A flat, strand-rich protein surface studded with charge is an awkward thing to grip. Here basic and acidic side chains sit close together, with only small greasy patches between them, so a binder has to answer both signs of charge, fit the patches, and use the polar backbone that the strands expose. The surface belongs to Nucleolar protein 8, and the binder is a nanobody, a single antibody domain that makes contact mainly through three loops called CDR1, CDR2 and CDR3.

Nobody has measured binding here: every structure and every outcome below is computed by a structure prediction model.

Target sequence: MEKKKVSKRLYVGGLGHTVSKAELQERFGKFGRVLDVEIITRKDEQGNPTKTFAYITVSSSESDLRKCISILNKTKWGGRTLQIEFAKESFLHRIKTKK

Starting nanobody: QVQLQESGGGLVQPGGSLRLSCAASGLISRYPFIGWFRQAPGKEREFVAMIAWRTGGTDYADSVKGRFTISRDNGKNTVYLQMDSLKPEDTAVYYCAALRRRDGYLNEASSYDSWGQGTQVTVSS

Here is the predicted structure of the unmutated complex.
Amino acid sequence: MEKKKVSKRLYVGGLGHTVSKAELQERFGKFGRVLDVEIITRKDEQGNPTKTFAYITVSSSESDLRKCISILNKTKWGGRTLQIEFAKESFLHRIKTKK
Amino acid sequence: QVQLQESGGGLVQPGGSLRLSCAASGLISRYPFIGWFRQAPGKEREFVAMIAWRTGGTDYADSVKGRFTISRDNGKNTVYLQMDSLKPEDTAVYYCAALRRRDGYLNEASSYDSWGQGTQVTVSS
């Protein structure tokens, strides 16, 4: 079967707040071409990092994207456990686009 | 909201070149990707190319690889499509589109949230 290329966004949680785009590109690039990396760090009221996650856009086959998730999800990286899934649209965004 | 305006279409001979522009305005920061799609008479809109504002990362439909180049100028909020070695089958209305949603396929028109009006490209002897 031919491998049709698609481009989709992955949600990647469980990241340390010092993670770099280059590190994410290197790790996820083994499964396809990384088109974009957006790293988001949430902070508490004192400005201390509390949660870091990323949206990573990858061009690959559908099967290779699923393989990426299967291989990397719940693995340890830098003492933290990765949480990886296909990105979901937020409830607030859906409400705004329907109005 | 983002507004998109295409320009640069026209009539060219086979083997010729055109450069399309897509000027973006409004809430551009909410739309991390810009894509080009085209629609020939009697056909659905098909993916041509896309670019990420943040990285400049690109992807192309197989039918245009090596002939078309997408690029961006973040200072002008403009995306370009350089079309070289044009063929009659490239004849179509070309649309730029902006994508905000997280859960779609970046190479599918149904995933794009905002669209320009289109610009006609005609490749004919």

Residues are numbered sequentially along each chain, not by an antibody scheme. The target's basic side is represented by K5, K8, R9, K21, R33 and K88, its acidic side by D36, E38, E62 and E89, and its greasier spots by V6, L35 and Y55. The binder's CDR2 lies over the strand holding L35, D36 and E38. Its CDR3 runs past S7 and R9 towards E89. Each step makes one swap in the working design, which changes only when a swap is predicted to improve it.

## Step 1: R54S

R54 is in CDR2, where it forms salt bridges with the target's D36 and E38, although the target's K21, also positive, is nearby. The swap puts a short, neutral serine there. It is predicted to bind worse, so R54 stays. S54 keeps a hydrogen bond to D36 but no longer reaches E38. The likely reason is the lost positive charge, which a hydroxyl replaces only in part beside two acids.

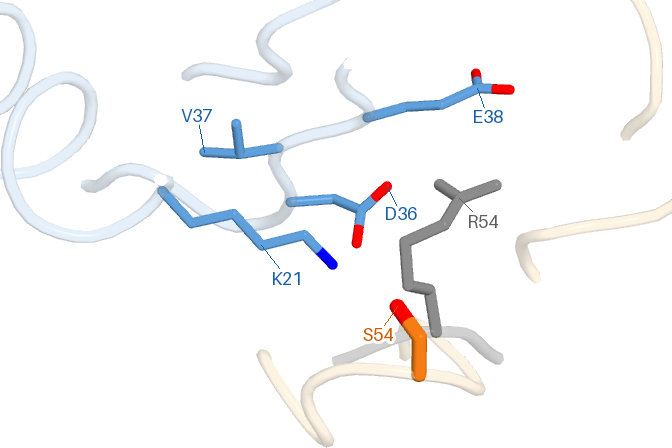
Close-up of R54S, with the old side chain in gray, the new one in orange and target residues K21, D36, V37 and E38 in blue. Throughout, dashed lines are the polar contacts of just the one model drawn; a bond that most other predictions lack is treated as absent in the text.

## Step 2: G104S

G104 sits in the middle of CDR3 and only grazes the target's S7 and K8. Serine adds a small polar side chain to a residue that had none. The swap is predicted to be severely damaging, and the working design keeps its glycine. The model finds no reliable placement for S104, so its contacts cannot be read. Perhaps even a small side chain is too much bulk at this point in the loop.

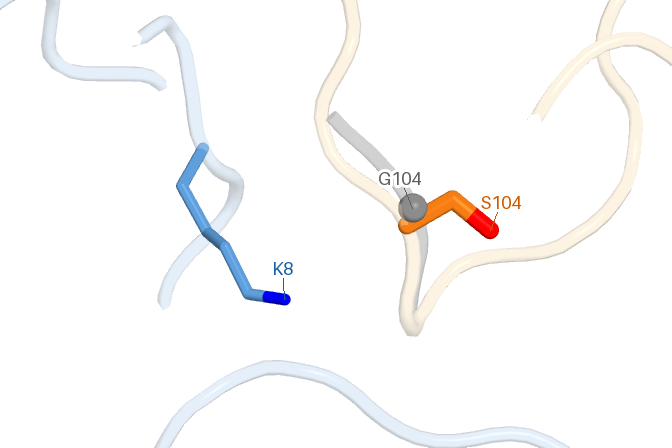
Close-up of G104S beside target residue K8.

## Step 3: R102G

R102, also in CDR3, lies against the target's Y55, and its backbone hydrogen-bonds to E89. The target's R9 is close enough to repel it. Glycine removes the whole side chain, and with it both the repulsion and the contact. The model predicts much worse binding, and R102 is retained. G102 is left with only slight contact to R9 and A87, and the backbone bond to E89 is gone. Losing the long side chain that covered Y55 probably costs more than the relief from R9 returns.

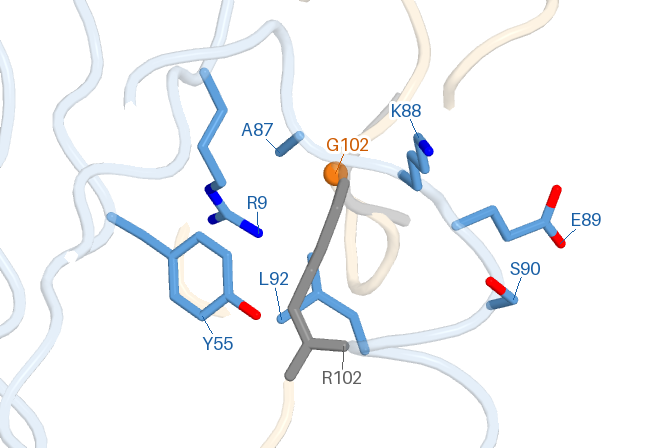
Close-up of R102G, with target residues R9, Y55, A87, K88, E89, S90 and L92.

## Step 4: L106F

L106 is the greasy residue of CDR3. It nestles against the target's S7 and T57, while its backbone pairs with the backbone of S7. Phenylalanine is greasy too, but larger and aromatic. This swap is predicted to be highly damaging, so leucine remains. F106 has no trustworthy position in the model. A plausible reading is that the pocket suits leucine's size and cannot easily take a bulkier ring.

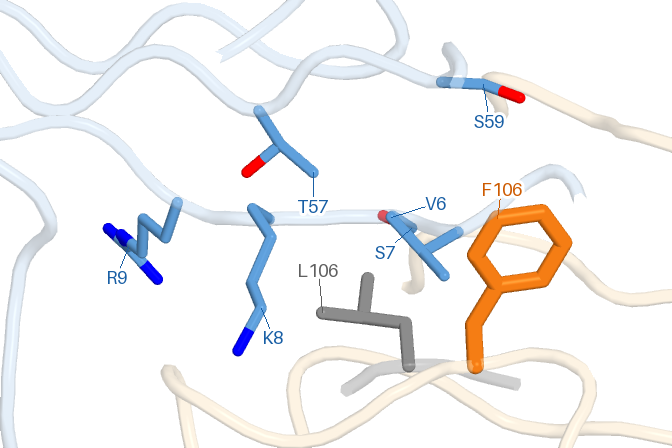
Close-up of L106F among target residues V6, S7, K8, R9, T57 and S59.

## Step 5: T55Q

In CDR2, next to R54, the side chain of T55 hydrogen-bonds to the backbone of the target's L35 and rests against D36. Glutamine is also polar and uncharged, but longer. The swap is predicted to be tolerated, with binding about the same. Since it brings no gain, T55 stays in the working design. Q55 still touches D36 but loses the bond to L35, and the binder's K65 now comes near the target's K5, a like charge. These losses would suggest a penalty, so the contacts do not explain the neutral result.

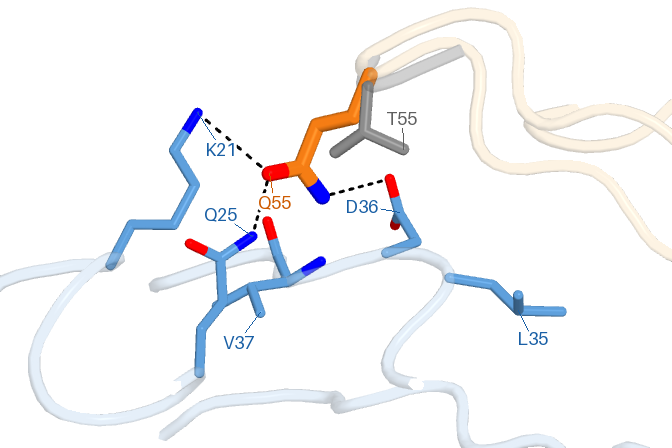
Close-up of T55Q, with target residues K21, Q25, L35, D36 and V37.

## Step 6: R54L

This step returns to R54 and its salt bridges to the target's D36 and E38. Leucine has some of arginine's bulk but neither charge nor any hydrogen-bonding group. Binding is predicted to be far worse, and arginine is kept once more. L54 holds no lasting contact with the target. Serine at this position could still hydrogen-bond to D36 and was predicted to do less harm, which fits the idea that the two acids need a polar partner, and preferably a positive one.

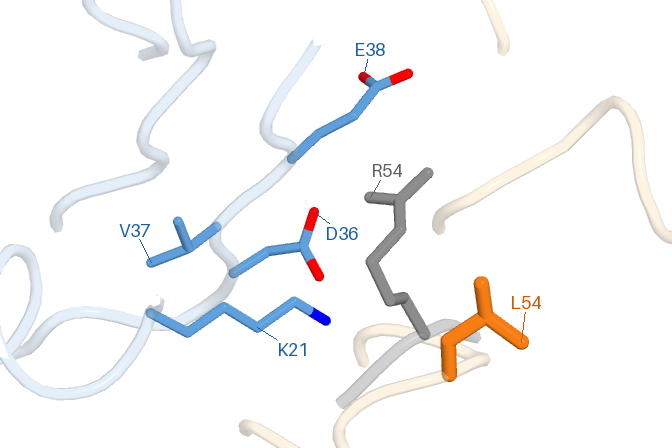
Close-up of R54L facing target residues K21, D36, V37 and E38.

## Step 7: D103Y

D103, in CDR3, sits against the target's K88, an opposite charge, but also near E89, a like one. Tyrosine trades the small acid for a large aromatic ring with a hydroxyl. The swap is predicted to be strongly damaging, so D103 stays. The model gives no dependable placement for Y103. The added bulk, the lost negative charge beside K88, or both could be responsible.

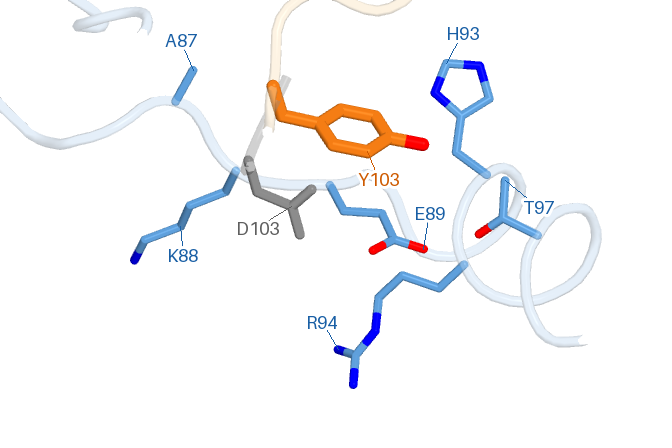
Close-up of D103Y, with target residues A87, K88, E89, H93, R94 and T97.

## Step 8: D103F

The same aspartate, with the same mixed surroundings of K88 and E89, is now swapped for phenylalanine, which is tyrosine without the hydroxyl. Again the prediction is much worse binding, and the working design is unchanged. F103 cannot be placed with confidence either. As the two rings fare alike, the tyrosine hydroxyl is probably not the problem. Size and missing charge remain the likelier causes, and these two swaps cannot separate them.

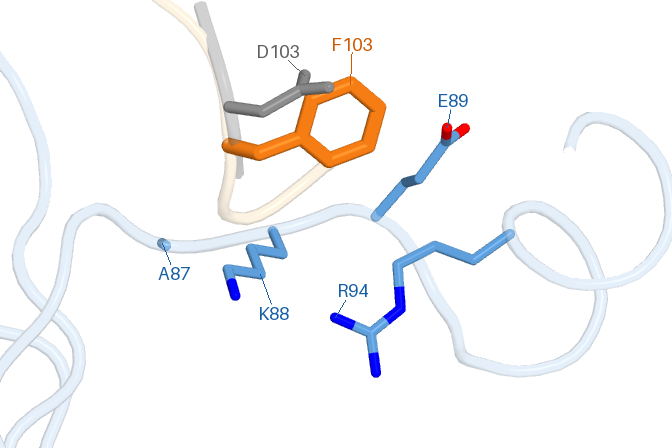
Close-up of D103F near target residues A87, K88, E89 and R94.

## Step 9: Y105F

Y105, in CDR3, spreads its ring over the target's V6 and K8 and also lies along E62, to which it hydrogen-bonds. Phenylalanine keeps the ring and drops only the hydroxyl. The change is predicted to bind worse, so Y105 is kept. F105 still covers V6, K8 and E62, but the hydrogen bond is gone. Elsewhere, R54 loses its close fit against D36, and R102 is no longer crowded by R9. The simplest inference is that the hydroxyl earns its place beside the acidic E62.

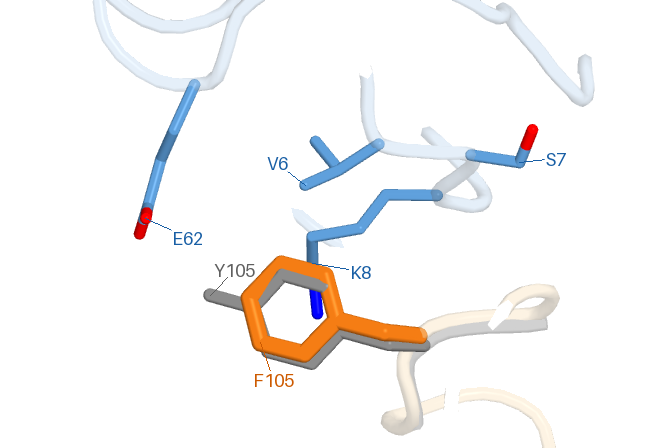
Close-up of Y105F, with target residues V6, S7, K8 and E62.

## Step 10: L106S

L106, which rests on the target's S7 and T57 and pairs backbone to backbone with S7, is tried as serine, smaller and polar. The swap is predicted to be very damaging, and leucine holds its place. S106 keeps the backbone pairing and even adds a side-chain hydrogen bond to the backbone of S7, but it no longer reaches T57. The binder's F33 also loses its contact with R9. An extra polar bond apparently does not make up for the missing greasy bulk.

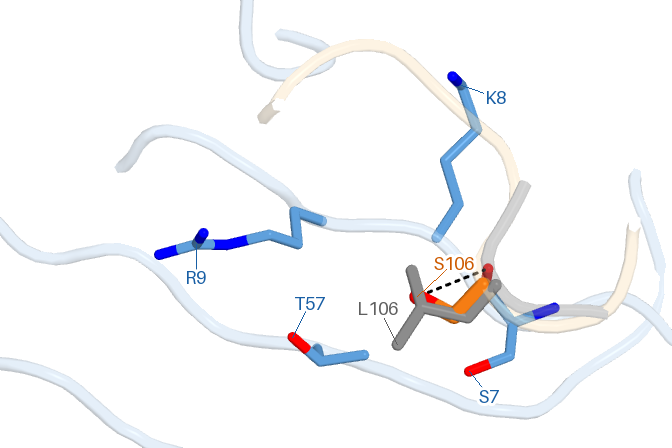
Close-up of L106S, with target residues S7, K8, R9 and T57.

## Step 11: N107T

The side chain of N107, near the end of CDR3's contact with the target, hydrogen-bonds to the backbone of K5 and S7 and also touches V6. Threonine is polar too, but it carries a hydroxyl and a methyl group instead of an amide. It is predicted to be damaging, so the asparagine stays. T107 has only a faint contact with S7, and both hydrogen bonds are lost. Threonine's shorter polar group probably cannot do the amide's work here.

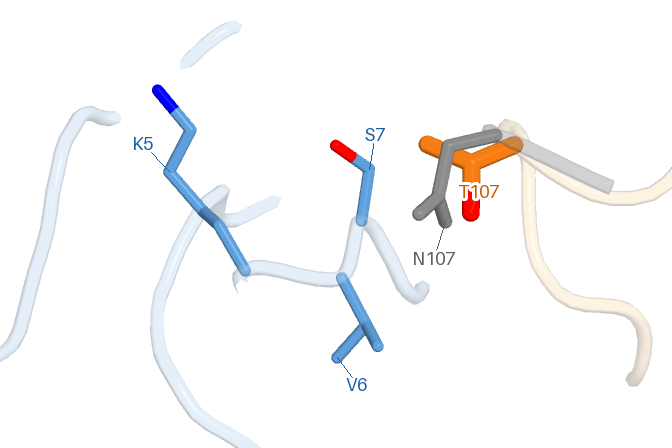
Close-up of N107T, with target residues K5, V6 and S7.

## Step 12: R101T

R101, in CDR3, makes only light contact with the target's R9, E89 and H93. Threonine is shorter and uncharged. Although the original contact is thin, the swap is predicted to bind worse, and R101 remains. T101 actually sits more firmly against E89, while D103 moves out of E89's range. Losing a positive charge near E89 may matter, but the contacts explain this result only weakly.

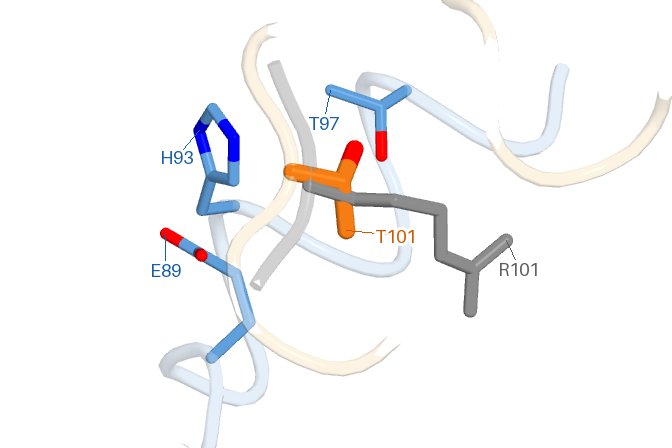
Close-up of R101T, with target residues E89, H93 and T97.

## Step 13: T58S

T58, in CDR2, hydrogen-bonds to the target's R33 through its backbone, not its side chain. Serine keeps the hydroxyl and removes one methyl group. This swap is predicted to be advantageous, so S58 enters the working design and is carried forward. The backbone bond to R33 is unchanged. Nearby, the binder's D59 gains a salt bridge with K5, while K65 comes close to that same lysine. The smaller side chain may give its neighbors room to adjust, though nothing at position 58 itself shows why binding should improve.

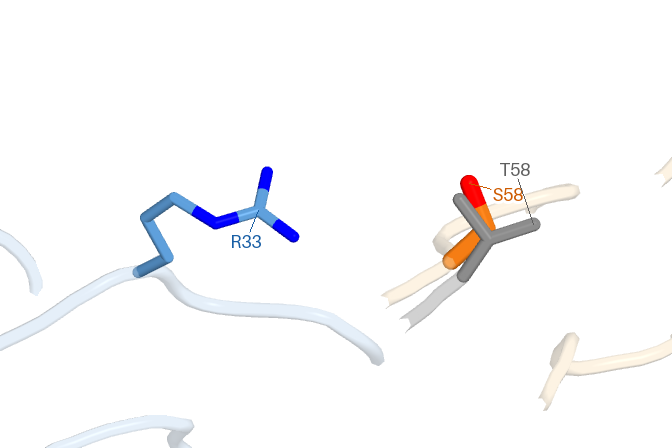
Close-up of T58S beside target residue R33.

## Step 14: R102E

In the working design, now with S58, R102 lies against the target's Y55, K88 and E89, and its backbone still bonds to E89. Glutamate reverses its charge. The model predicts far worse binding, so arginine stays. E102 faces the like charge of E89 and rests on H93 instead. R101 picks up a salt bridge with E38, but D103 loses a backbone hydrogen bond to K8. Repulsion from E89 is a likely cause, added to the loss of the contact with Y55 that glycine also gave up.

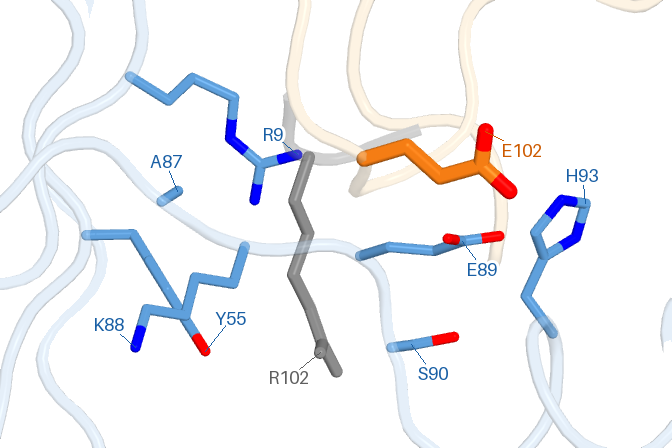
Close-up of R102E, with target residues R9, Y55, A87, K88, E89, S90 and H93.

## Step 15: N107Y

N107 still bonds through its side chain to the backbone of the target's K5 and S7, and still touches V6. Tyrosine offers a hydroxyl on a large ring in place of the compact amide. It is predicted to be severely damaging, and N107 is retained. No trustworthy position emerges for Y107. Like threonine, tyrosine lacks the amide, and its much greater size may explain the heavier predicted cost.

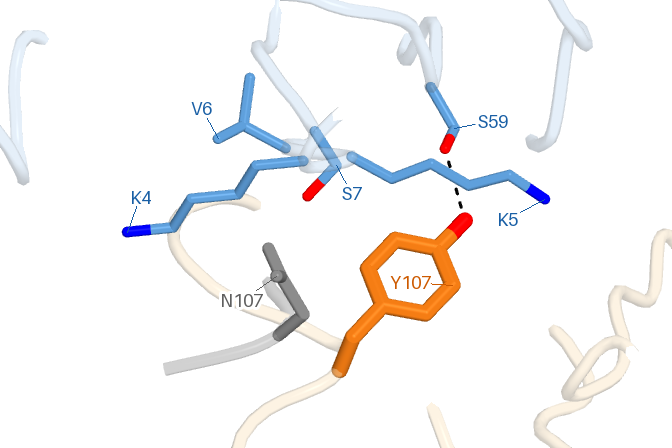
Close-up of N107Y, with target residues K4, K5, V6, S7 and S59.

## Step 16: G104V

G104, which has only glancing contact with the target's S7 and K8, is swapped for valine, a branched, greasy residue. Binding is predicted to be much worse, and glycine stays. Yet V104 gains contacts: it touches K8, F86 and A87, and its backbone pairs with that of R9. R102 also reaches R9 and forms a salt bridge with E38. In exchange, A52 comes away from D36, and R54 loses its close fit against D36 and E38. The added bulk probably shifts the binder, winning contacts in CDR3 at the expense of CDR2.

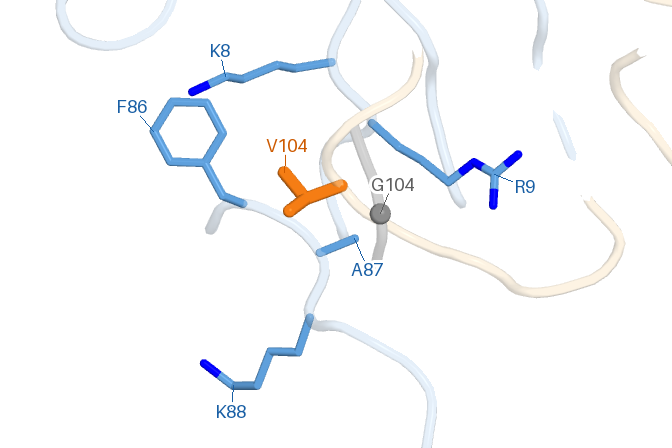
Close-up of G104V, with the old binder laid onto the new pose and target residues K8, R9, F86, A87 and K88 shown.

## Step 17: L99N

L99, at the start of CDR3's contact region, just brushes the target's R9. Asparagine is similar in size but polar. The swap is predicted to bind better, so N99 joins S58 in the working design. N99 hydrogen-bonds to R9, and R102 now meets R9 too, partly through a backbone bond. F33 moves from R9 to L35. There are losses as well: D59's salt bridge with K5 and D103's backbone bond to K8. A polar side chain probably suits a charged arginine better than a greasy one does.

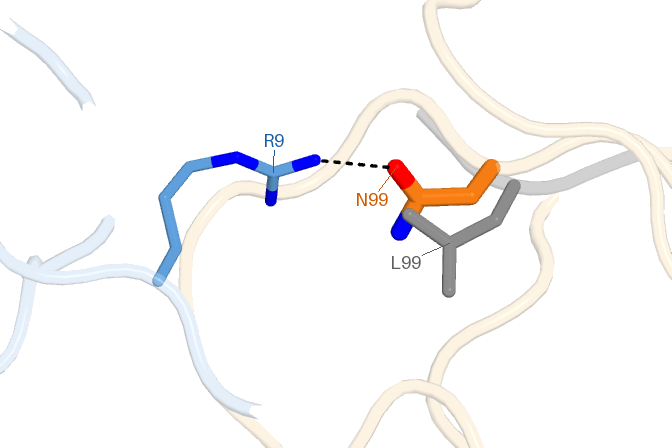
Close-up of L99N beside target residue R9.

## Step 18: G57F

G57, in CDR2, has slight contact with the target's L35. Phenylalanine places a large greasy ring beside that greasy residue. The swap is predicted to bind worse, so G57 stays. F57 does settle against L35, but A52 loses its contact with D36, and D59 loses a salt bridge with R33. The ring's bulk likely disturbs its neighbors more than the new greasy contact repays.

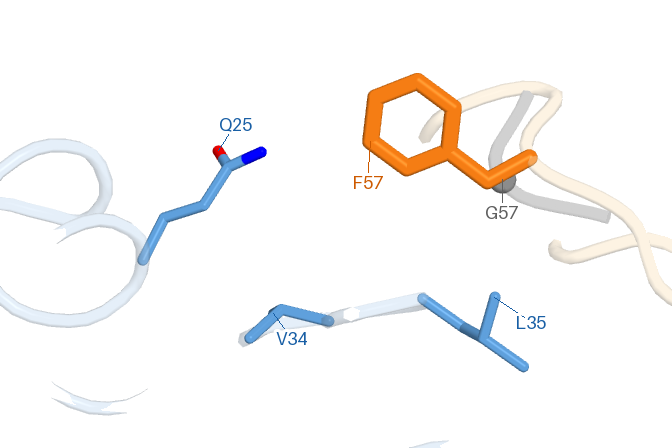
Close-up of G57F, with target residues Q25, V34 and L35.

## The best design

The best design overall is the working design from step 17, which carries T58S and L99N. It is predicted to bind far better than the starting nanobody.

Final sequence: QVQLQESGGGLVQPGGSLRLSCAASGLISRYPFIGWFRQAPGKEREFVAMIAWRTGGSDYADSVKGRFTISRDNGKNTVYLQMDSLKPEDTAVYYCAANRRRDGYLNEASSYDSWGQGTQVTVSS

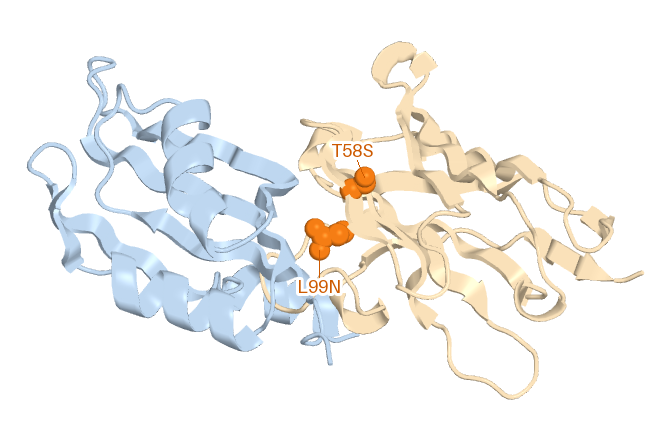
The whole final complex, with the target in pale blue, the binder in pale orange and the side chains that differ from the start as orange spheres.

## What this target wants from a binder

The predictions favor a binder that matches the target's charges one by one. Opposite the target's D36 and E38, position 54 wants a long, positive side chain: serine is a poor substitute and leucine a worse one. Position 102 also favors arginine, which covers Y55 near E89. Neither removing that side chain nor making it acidic is predicted to work. Arginine is preferred at 101 as well, for less obvious reasons.

Along the strand from V6 to R9, the needs are more exact. Position 105 wants an aromatic ring with a hydroxyl, to cover V6 and K8 and bond to E62. Position 106 wants a greasy side chain of leucine's size, since both a larger and a smaller, polar one are predicted to fail. Position 107 wants asparagine's compact amide, which reaches the strand's backbone. Near R9, position 99 favors a polar residue over a greasy one.

Bulk is the main thing to avoid. Glycine is favored at 104, where even serine is predicted to do great harm, and at 57, though only phenylalanine was tried there. Aspartate is favored at 103 over large aromatic rings, but smaller replacements remain untested. Position 55 is more forgiving, and at 58 serine is preferred to threonine without a clear reason. The broader lesson is that a new contact is not a gain in itself: valine at 104 and phenylalanine at 57 both add contacts, yet are predicted to weaken binding as contacts elsewhere are lost.